Side-chain replacements in a nanobody against a DUF6911 family protein

The target was a DUF6911 family protein from Achromobacter ruhlandii.

Target sequence: MDERLQEYSKGLPGVLVARLDPSPKFGPQKLRLYAEEFNYLLMLGEYSDNGDYAVRTLRTSSADTFKAIFGEPYPAASITTDFLLVCQIFKEFVERHDVSKEMMLE

Starting nanobody, numbered sequentially: QVQLQESGGGLVQAGGSLRLSCKASGILSRFASITWYRQAPGKERELVALIHSFGLIYTVDSVKGRFTISRDNVQNTVYLEMNNLKPEDTAVYYCNARDKDSLENYWGQGTQVTVSS

Predicted starting complex, target first:
Amino acid sequence: MDERLQEYSKGLPGVLVARLDPSPKFGPQKLRLYAEEFNYLLMLGEYSDNGDYAVRTLRTSSADTFKAIFGEPYPAASITTDFLLVCQIFKEFVERHDVSKEMMLE
Amino acid sequence: QVQLQESGGGLVQAGGSLRLSCKASGILSRFASITWYRQAPGKERELVALIHSFGLIYTVDSVKGRFTISRDNVQNTVYLEMNNLKPEDTAVYYCNARDKDSLENYWGQGTQVTVSS
């Protein structure tokens, strides 16, 4: 487990980026985590086969409220407090070069 | 080095409309967000509207329904369309861009909006 992930489990703030190397032309390329006070925002960046760029996030609810991460509002439905889920998603990304669409949606 | 240039401010009568532009010197996708702030004399700078890199939009309640933020990724420009303007909207409007990884903020110089009664 990345040592920075362990710090985020204790509520320390930070940014973590995992990227595929070499970078594929299509599909997932980067998984970005914003962590602040046990709030975790995961953003999976990918290129579609037609060249469009998209970001997939968690969808933890249908609510359309907002929650602050680093002083900026983000959809609360995209934020989790489940650190084990964060670890699972990073492991899946590193090992499989993707994350299931059941866990992360556009 | 990121540079942001605001334009489109001016004097308008209450009930009028203006469109502000924020042109970035680089590709908008490098930023986590582009945000419009405003600052009236003697007041703290306040967030007005924000657009995330993934296209989701946040607008503060005081301007919701009247102001619309949008972006053009080809021209690397973010807009703030302001309708039904009120005297309390009078302020200097600033554009802010936040880097995705460092979270560093880049600011424009501001554009004055003045709404007369």
């Amino acid at each position: 487990m990345d040592e920075r992930l362990q710090e985020y489990s204790k509520g320390l703030p930070g940014v973590l980026v995992a990227r595929l190397d070499p970078s594929p032309k299509f599909g997932p390329q980067k998984l970005r985590l914003y962590a602040e006070e046990f709030n975790y925002l995961l953003m999976l960046g990918e290129y579609s086969d037609n060249g469009d760029y998209a970001v997939r996030t968690l969808r933890t609810s249908s609510a359309d409220t907002f929650k602050a991460i680093f002083g900026e509002p983000y959809p609360a439905a995209s934020i989790t407090t489940d650190f084990l889920l964060v670890c699972q998603i990073f492991k899946e990304f590193v090992e499989r070069h993707d994350v299931s669409k059941e866990m992360m949606l556009e | 080095q990121v540079q942001l240039q605001e334009s489109g401010g001016g004097l308008v009568q209450a009930g009028g409309s203006l469109r502000l532009s924020c042109k970035a010197s680089g590709i908008l996708s490098r930023f986590a967000s582009i945000t419009w702030y405003r600052q009236a004399p003697g007041k703290e700078r306040e967030l007005v509207a924000l657009i995330h890199s993934f296209g989701l939009i946040y607008t503060v309640d005081s301007v919701k329904g009247r102001f619309t933020i949008s972006r053009d990724n080809v021209q690397n420009t973010v807009y703030l369309e302001m309708n039904n303007l009120k005297p309390e909207d009078t302020a200097v409007y600033y554009c802010n861009a936040r880097d995705k990884d460092s979270l560093e903020n880049y600011w424009g110089q501001g554009t004055q909006v003045t709404v007369s009664s």

All structures and binding changes were predicted computationally, and none was confirmed by measurement.

1. The first mutant carried R98->L and K100->A in the binder's CDR3. R98 had formed a salt bridge with target E72 and a hydrogen bond to the target's F70 backbone, while K100 had lain against target R32 and bonded through its backbone to target Y34. With these replacements, predicted affinity fell sharply. No reliable complex emerged, but leucine could supply neither of arginine's polar interactions, a plausible cause.

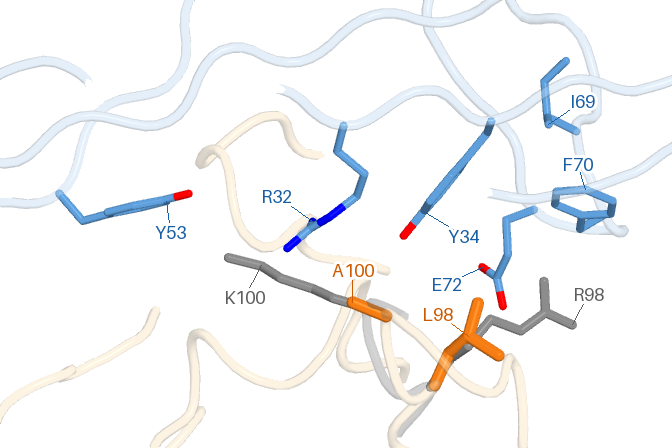
R98->L and K100->A near target R32, Y34, F70 and E72, with old side chains gray, new ones orange and target residues blue. In every panel, a dashed line is a polar contact in that particular model; only those that persist from model to model count as bonds in the text.

2. R98->I replaced the same arginine, and L103->H replaced a CDR3 leucine resting on target V15, Y34 and F70. The mutant was predicted to hold the target far more loosely than the running best, still the starting design. Its placement was uncertain; losing the salt bridge or putting polar histidine on a hydrophobic patch could each have hurt.

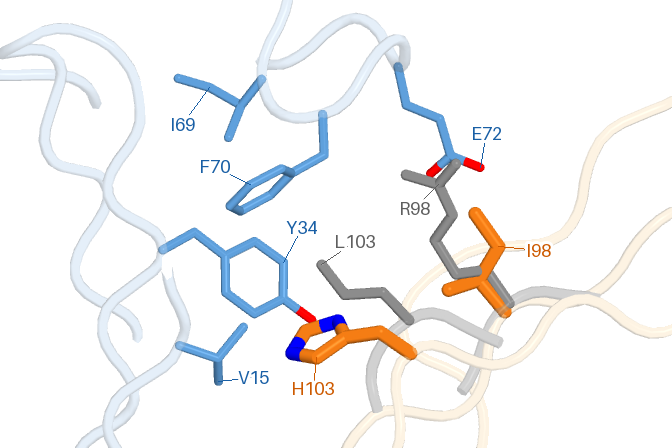
R98->I and L103->H, overlaid on the earlier pose, near target V15, Y34, F70 and E72.

3. N96->R changed a CDR3 residue that grazed target E72, and R98->E reversed the charge of that glutamate's partner. The nanobody became a much weaker binder in the prediction, without a dependable pose. Binder E98 would probably have repelled target E72, and the added arginine evidently did not compensate.

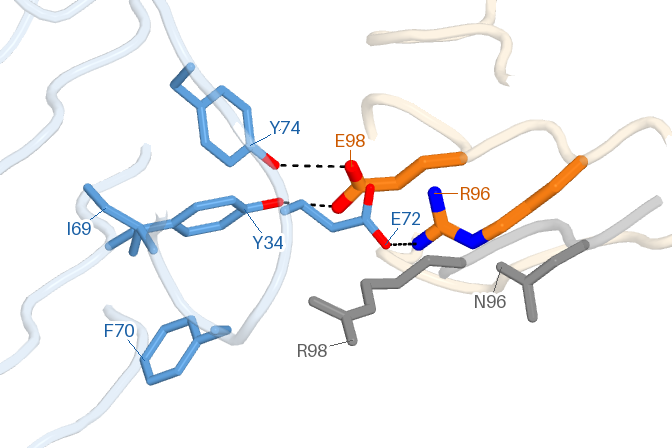
N96->R and R98->E near target F70, E72 and Y74.

4. S53->I and I57->T altered CDR2 residues that had no lasting target contact. Computed association was strongly favored over the running best, and both replacements were carried forward. Binder I53 settled on target Y53 and V55, while binder T57 only brushed target F66. Binder S29 also reached target Y53, and binder F54 reached target T57. Burying isoleucine against the target's strands was the likeliest benefit, although neither replacement was tested alone.

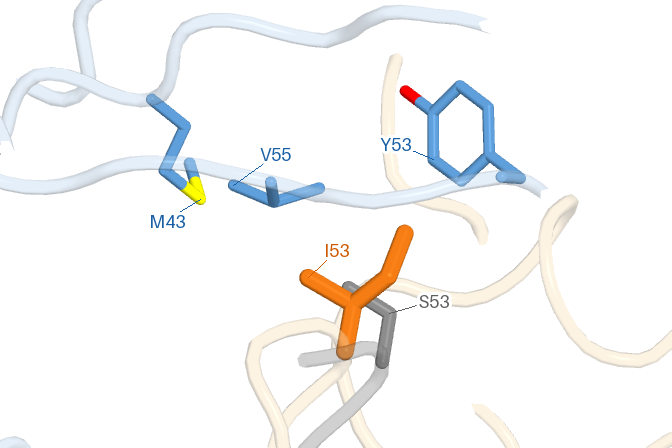
S53->I beside target M43, Y53 and V55.

5. F54->L changed a CDR2 ring nestled among target M43, V55, T57, Y74 and P75, and N105->K changed a CDR3 residue at the fringe of target E72. The modelled binder proved greatly inferior. Binder K105 stayed peripheral, whereas L54 lost target Y74 and P75, suggesting that leucine was too small to span the site.

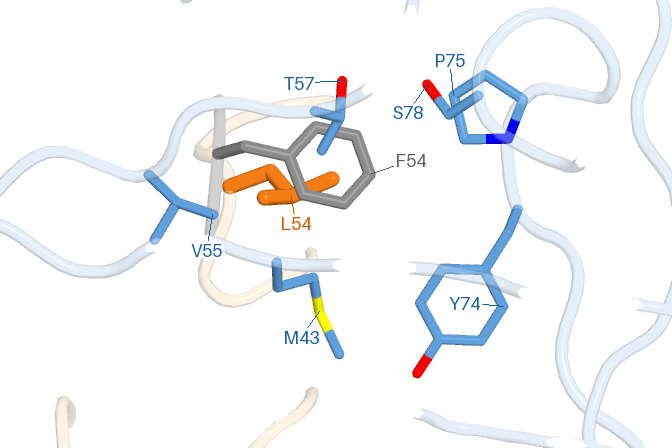
F54->L among target M43, V55, T57, Y74 and P75.

6. Y58->L replaced a CDR2 tyrosine lying on target F66 and P73. K100->A removed the lysine near target R32, which by now also hydrogen-bonded to target Y53. The mutant was expected to bind about as avidly as the running best, and was not retained. Binder L58 kept the tyrosine's contacts, and A100 bonded through its backbone to target R32 and Y34. Binder D101 gained a salt bridge to target K30, but I53 left target Y53. Relief of charge repulsion may have balanced the losses.

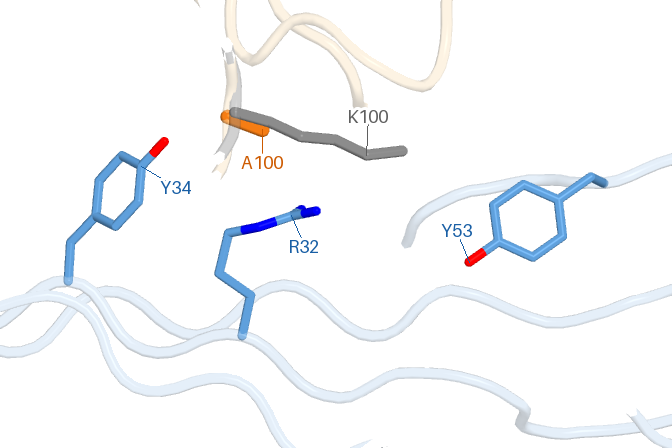
K100->A beside target R32, Y34 and Y53.

7. F54->H and Y58->R replaced the rings that covered target M43 and Y74, and target F66 and P73, respectively. Predicted affinity dropped steeply, and the binder could not be placed with confidence. Both new side chains were more polar, which probably suited these largely nonpolar surfaces poorly.

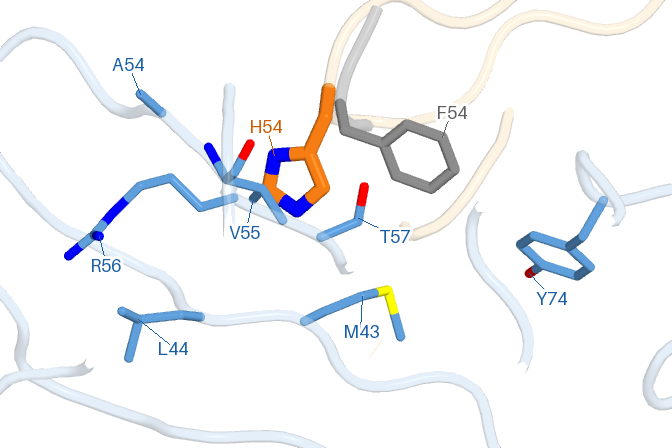
F54->H, overlaid on the earlier pose, near target M43, V55, T57 and Y74.

8. F54->S removed the same phenylalanine, and T57->W enlarged the binder residue skimming target F66. The computed grip was far looser than that of the running best. Binder S54 retained only target V55 and T57, and W57 found no steady partner. Nearby contacts shifted, with binder H52 losing its hydrogen bond to the target's P73 backbone. Phenylalanine thus seemed to brace the surrounding loop as well.

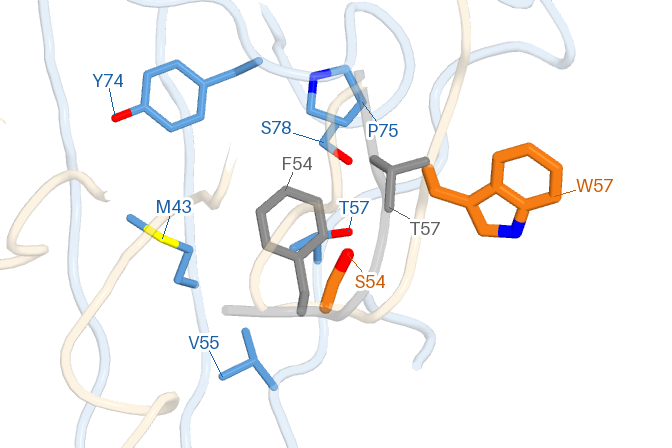
F54->S and T57->W near target M43, V55, Y74 and P75.

9. Y58->L, over target F66 and P73, was combined with D99->W at a CDR3 position that barely reached target Y34. The result was a much weaker predicted binder with no trustworthy pose. Because L58 had been tolerated in mutant 6, suspicion fell on the bulky tryptophan, which may have distorted CDR3.

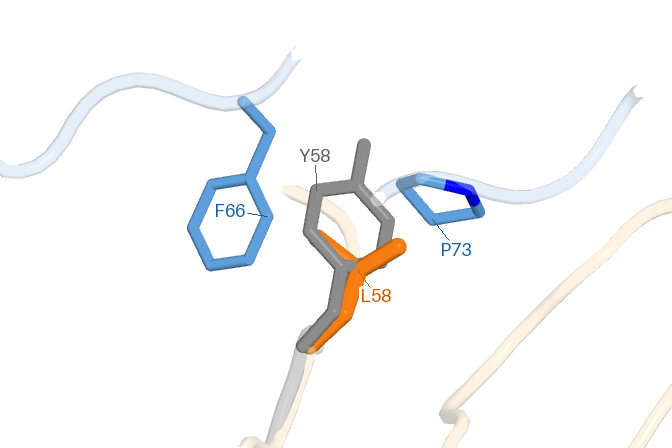
Y58->L, overlaid on the earlier pose, beside target F66 and P73.

10. K100->R kept a positive charge beside target R32, and L103->I reshaped the residue on target V15, Y34 and F70. Predicted association was disfavored relative to the running best. Binder I103 kept those partners, but R100 approached target K30 as well as R32, and binder F54 lost target M43. Added repulsion offered one explanation.

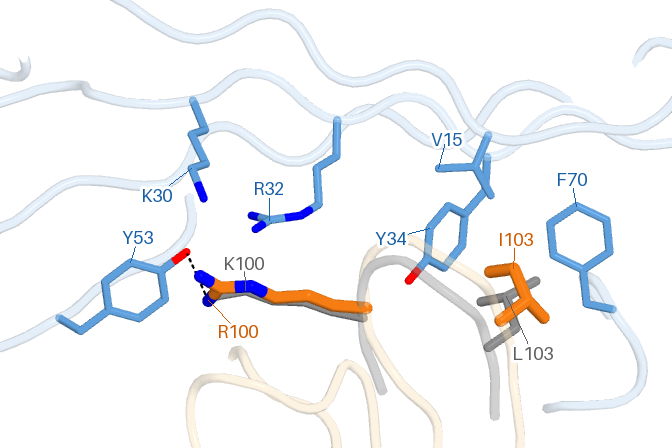
K100->R and L103->I near target V15, K30, R32, Y34 and F70.

11. S29->F replaced a CDR1 serine touching target Y53, alongside L103->I on the target's V15 patch. This binder proved inferior in the model. I103 again kept its contacts, but F29 made no stable ones. Binder F31 moved onto target Y53, binder I53 left it, and binder A32 lost target Y34, suggesting an unhelpful rearrangement of CDR1.

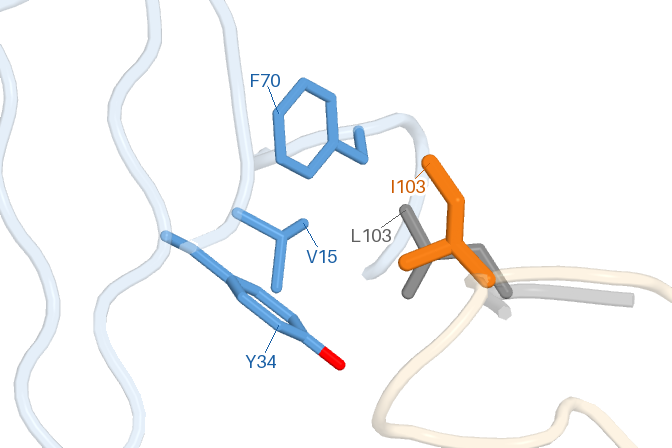
L103->I against target V15, Y34 and F70.

12. T35->I changed a CDR1 residue marginally touching target E72, and L50->N changed a CDR2 leucine packed against target E72 and P73. The mutant was expected to bind far less avidly. Binder I35 met target E72, while N50 hardly reached target P73. Lost nonpolar packing, or crowding of the glutamate, may have been responsible.

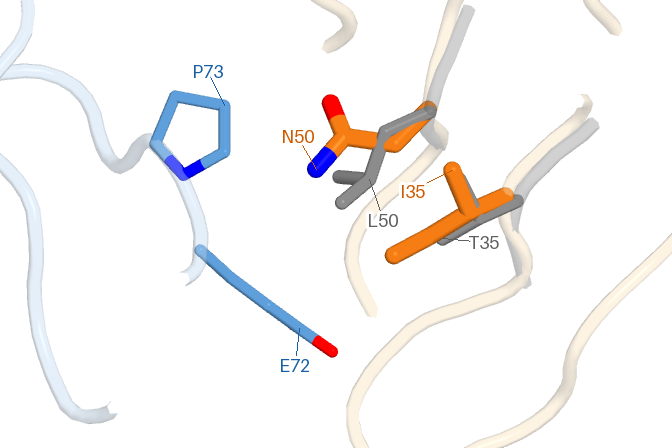
T35->I and L50->N beside target E72 and P73.

13. L50->K and Y58->W replaced the binder residues that shared target P73 and also touched target E72 and F66, respectively. Computed affinity fell greatly, and no convincing complex formed. Lysine might have paired with target E72, but burying its charge or accommodating tryptophan perhaps cost too much.

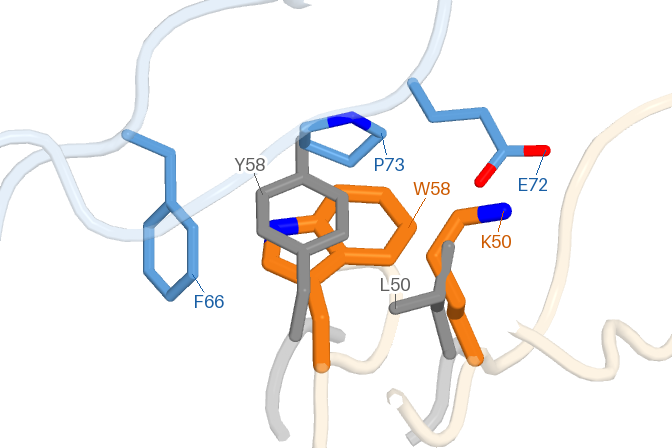
L50->K and Y58->W near target F66, E72 and P73.

14. S29->F, at the contact with target Y53, was paired with K100->Q, which removed the charge beside target R32. The binder was predicted to hold on more loosely than the running best. Q100 hydrogen-bonded to target R32 and Y34, but F29 again went unused, and binder A32 and I53 lost the same contacts as in mutant 11. This recurrence implicated the phenylalanine.

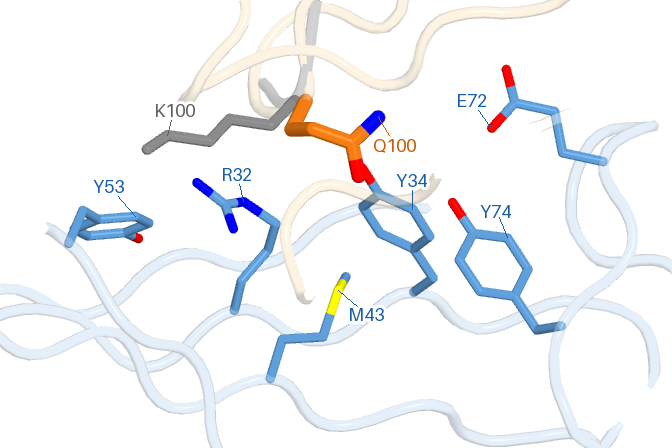
K100->Q near target R32, Y34 and Y53.

15. I53->F enlarged the binder residue on target Y53 and V55, and L103->P replaced the leucine on target V15, Y34 and F70. The nanobody became a far weaker binder by prediction. Binder F53 added target M43, but its neighbor F54 lost target T57 and Y74, and P103 kept only target F70. Crowding in CDR2 and reduced coverage by CDR3 probably outweighed the gain.

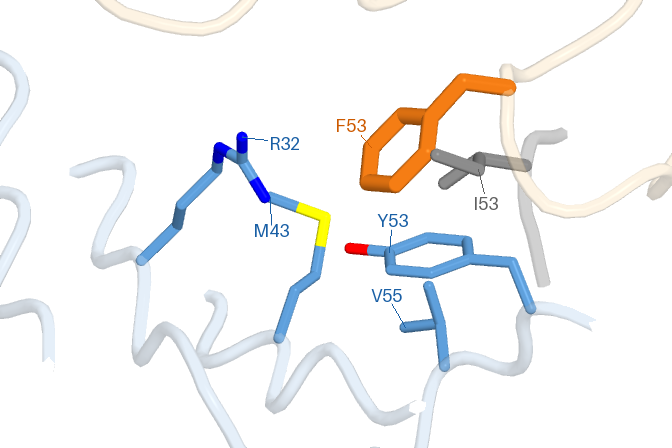
I53->F beside target M43, Y53 and V55.

16. A32->L extended a CDR1 residue touching target Y34, and K100->Q again neutralized the position next to target R32. Computed association was favored over the running best, and both replacements were kept. Binder L32 spanned target Y34, M43 and Y74, and binder I53 gained target M43. Q100 hydrogen-bonded to target R32 and preserved the backbone bond to target Y34. Fuller packing and less repulsion could both have contributed.

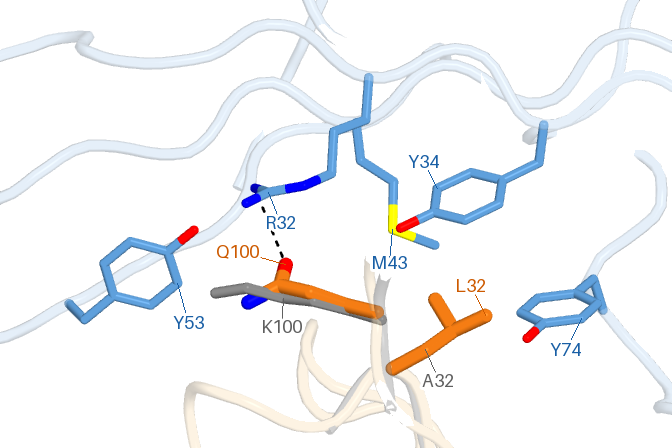
A32->L and K100->Q near target R32, Y34, M43 and Y74.

17. S29->D changed the CDR1 serine on target Y53, and L56->S shortened a CDR2 leucine resting on target P75. The modelled binder proved superior, and both replacements were retained. Binder D29 stayed on target Y53, S56 only skimmed target F66 and P75, and binder I53 lost target M43. These contacts did not explain the improvement.

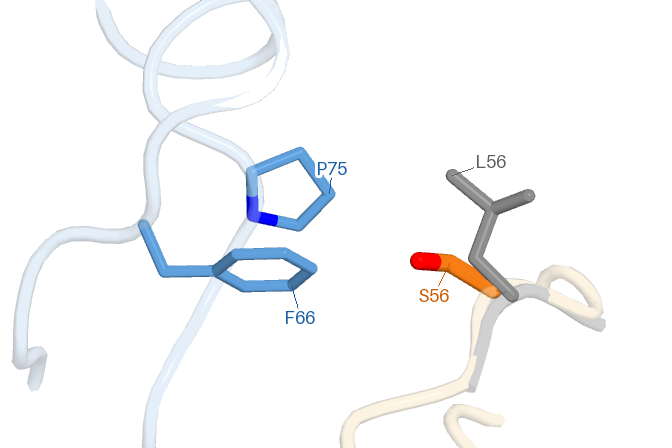
L56->S near target F66 and P75.

Mutant 17 was the best overall and was predicted, with a confidently modelled interface, to bind far more tightly than the starting design. It carried S29->D, A32->L, S53->I, L56->S, I57->T and K100->Q.

Final sequence: QVQLQESGGGLVQAGGSLRLSCKASGILDRFLSITWYRQAPGKERELVALIHIFGSTYTVDSVKGRFTISRDNVQNTVYLEMNNLKPEDTAVYYCNARDQDSLENYWGQGTQVTVSS

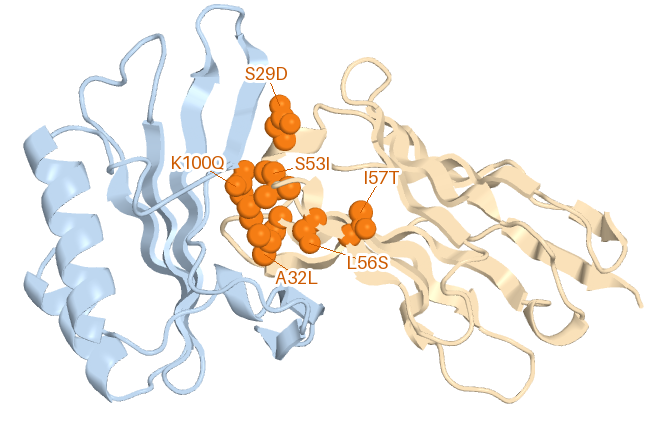
The final complex, with the target pale blue, the binder pale orange and side chains differing from the start as orange spheres.

The predictions favored well-fitted hydrophobic side chains over the target's strands: binder L32 on target Y34, M43 and Y74; binder I53 on target Y53 and V55; binder F54 reaching from target M43 to P75; and binder L103 on target V15, Y34 and F70. Binder L50 and Y58 covered target P73, although leucine appeared acceptable at 58.

Among polar contacts, the predictions favored binder R98 and S33 at target E72, binder H52 at the target's P73 backbone, and neutral Q100 beside acidic D101 at target R32. Small polar residues sufficed at binder positions 29, 56 and 57. Since replacements were tested in pairs, individual effects remained inferences, but the changes to avoid appeared to be replacing binder R98, F54 or L103, making position 50 polar, placing arginine at 100, and introducing large aromatic rings at 29, 53, 57 or 99.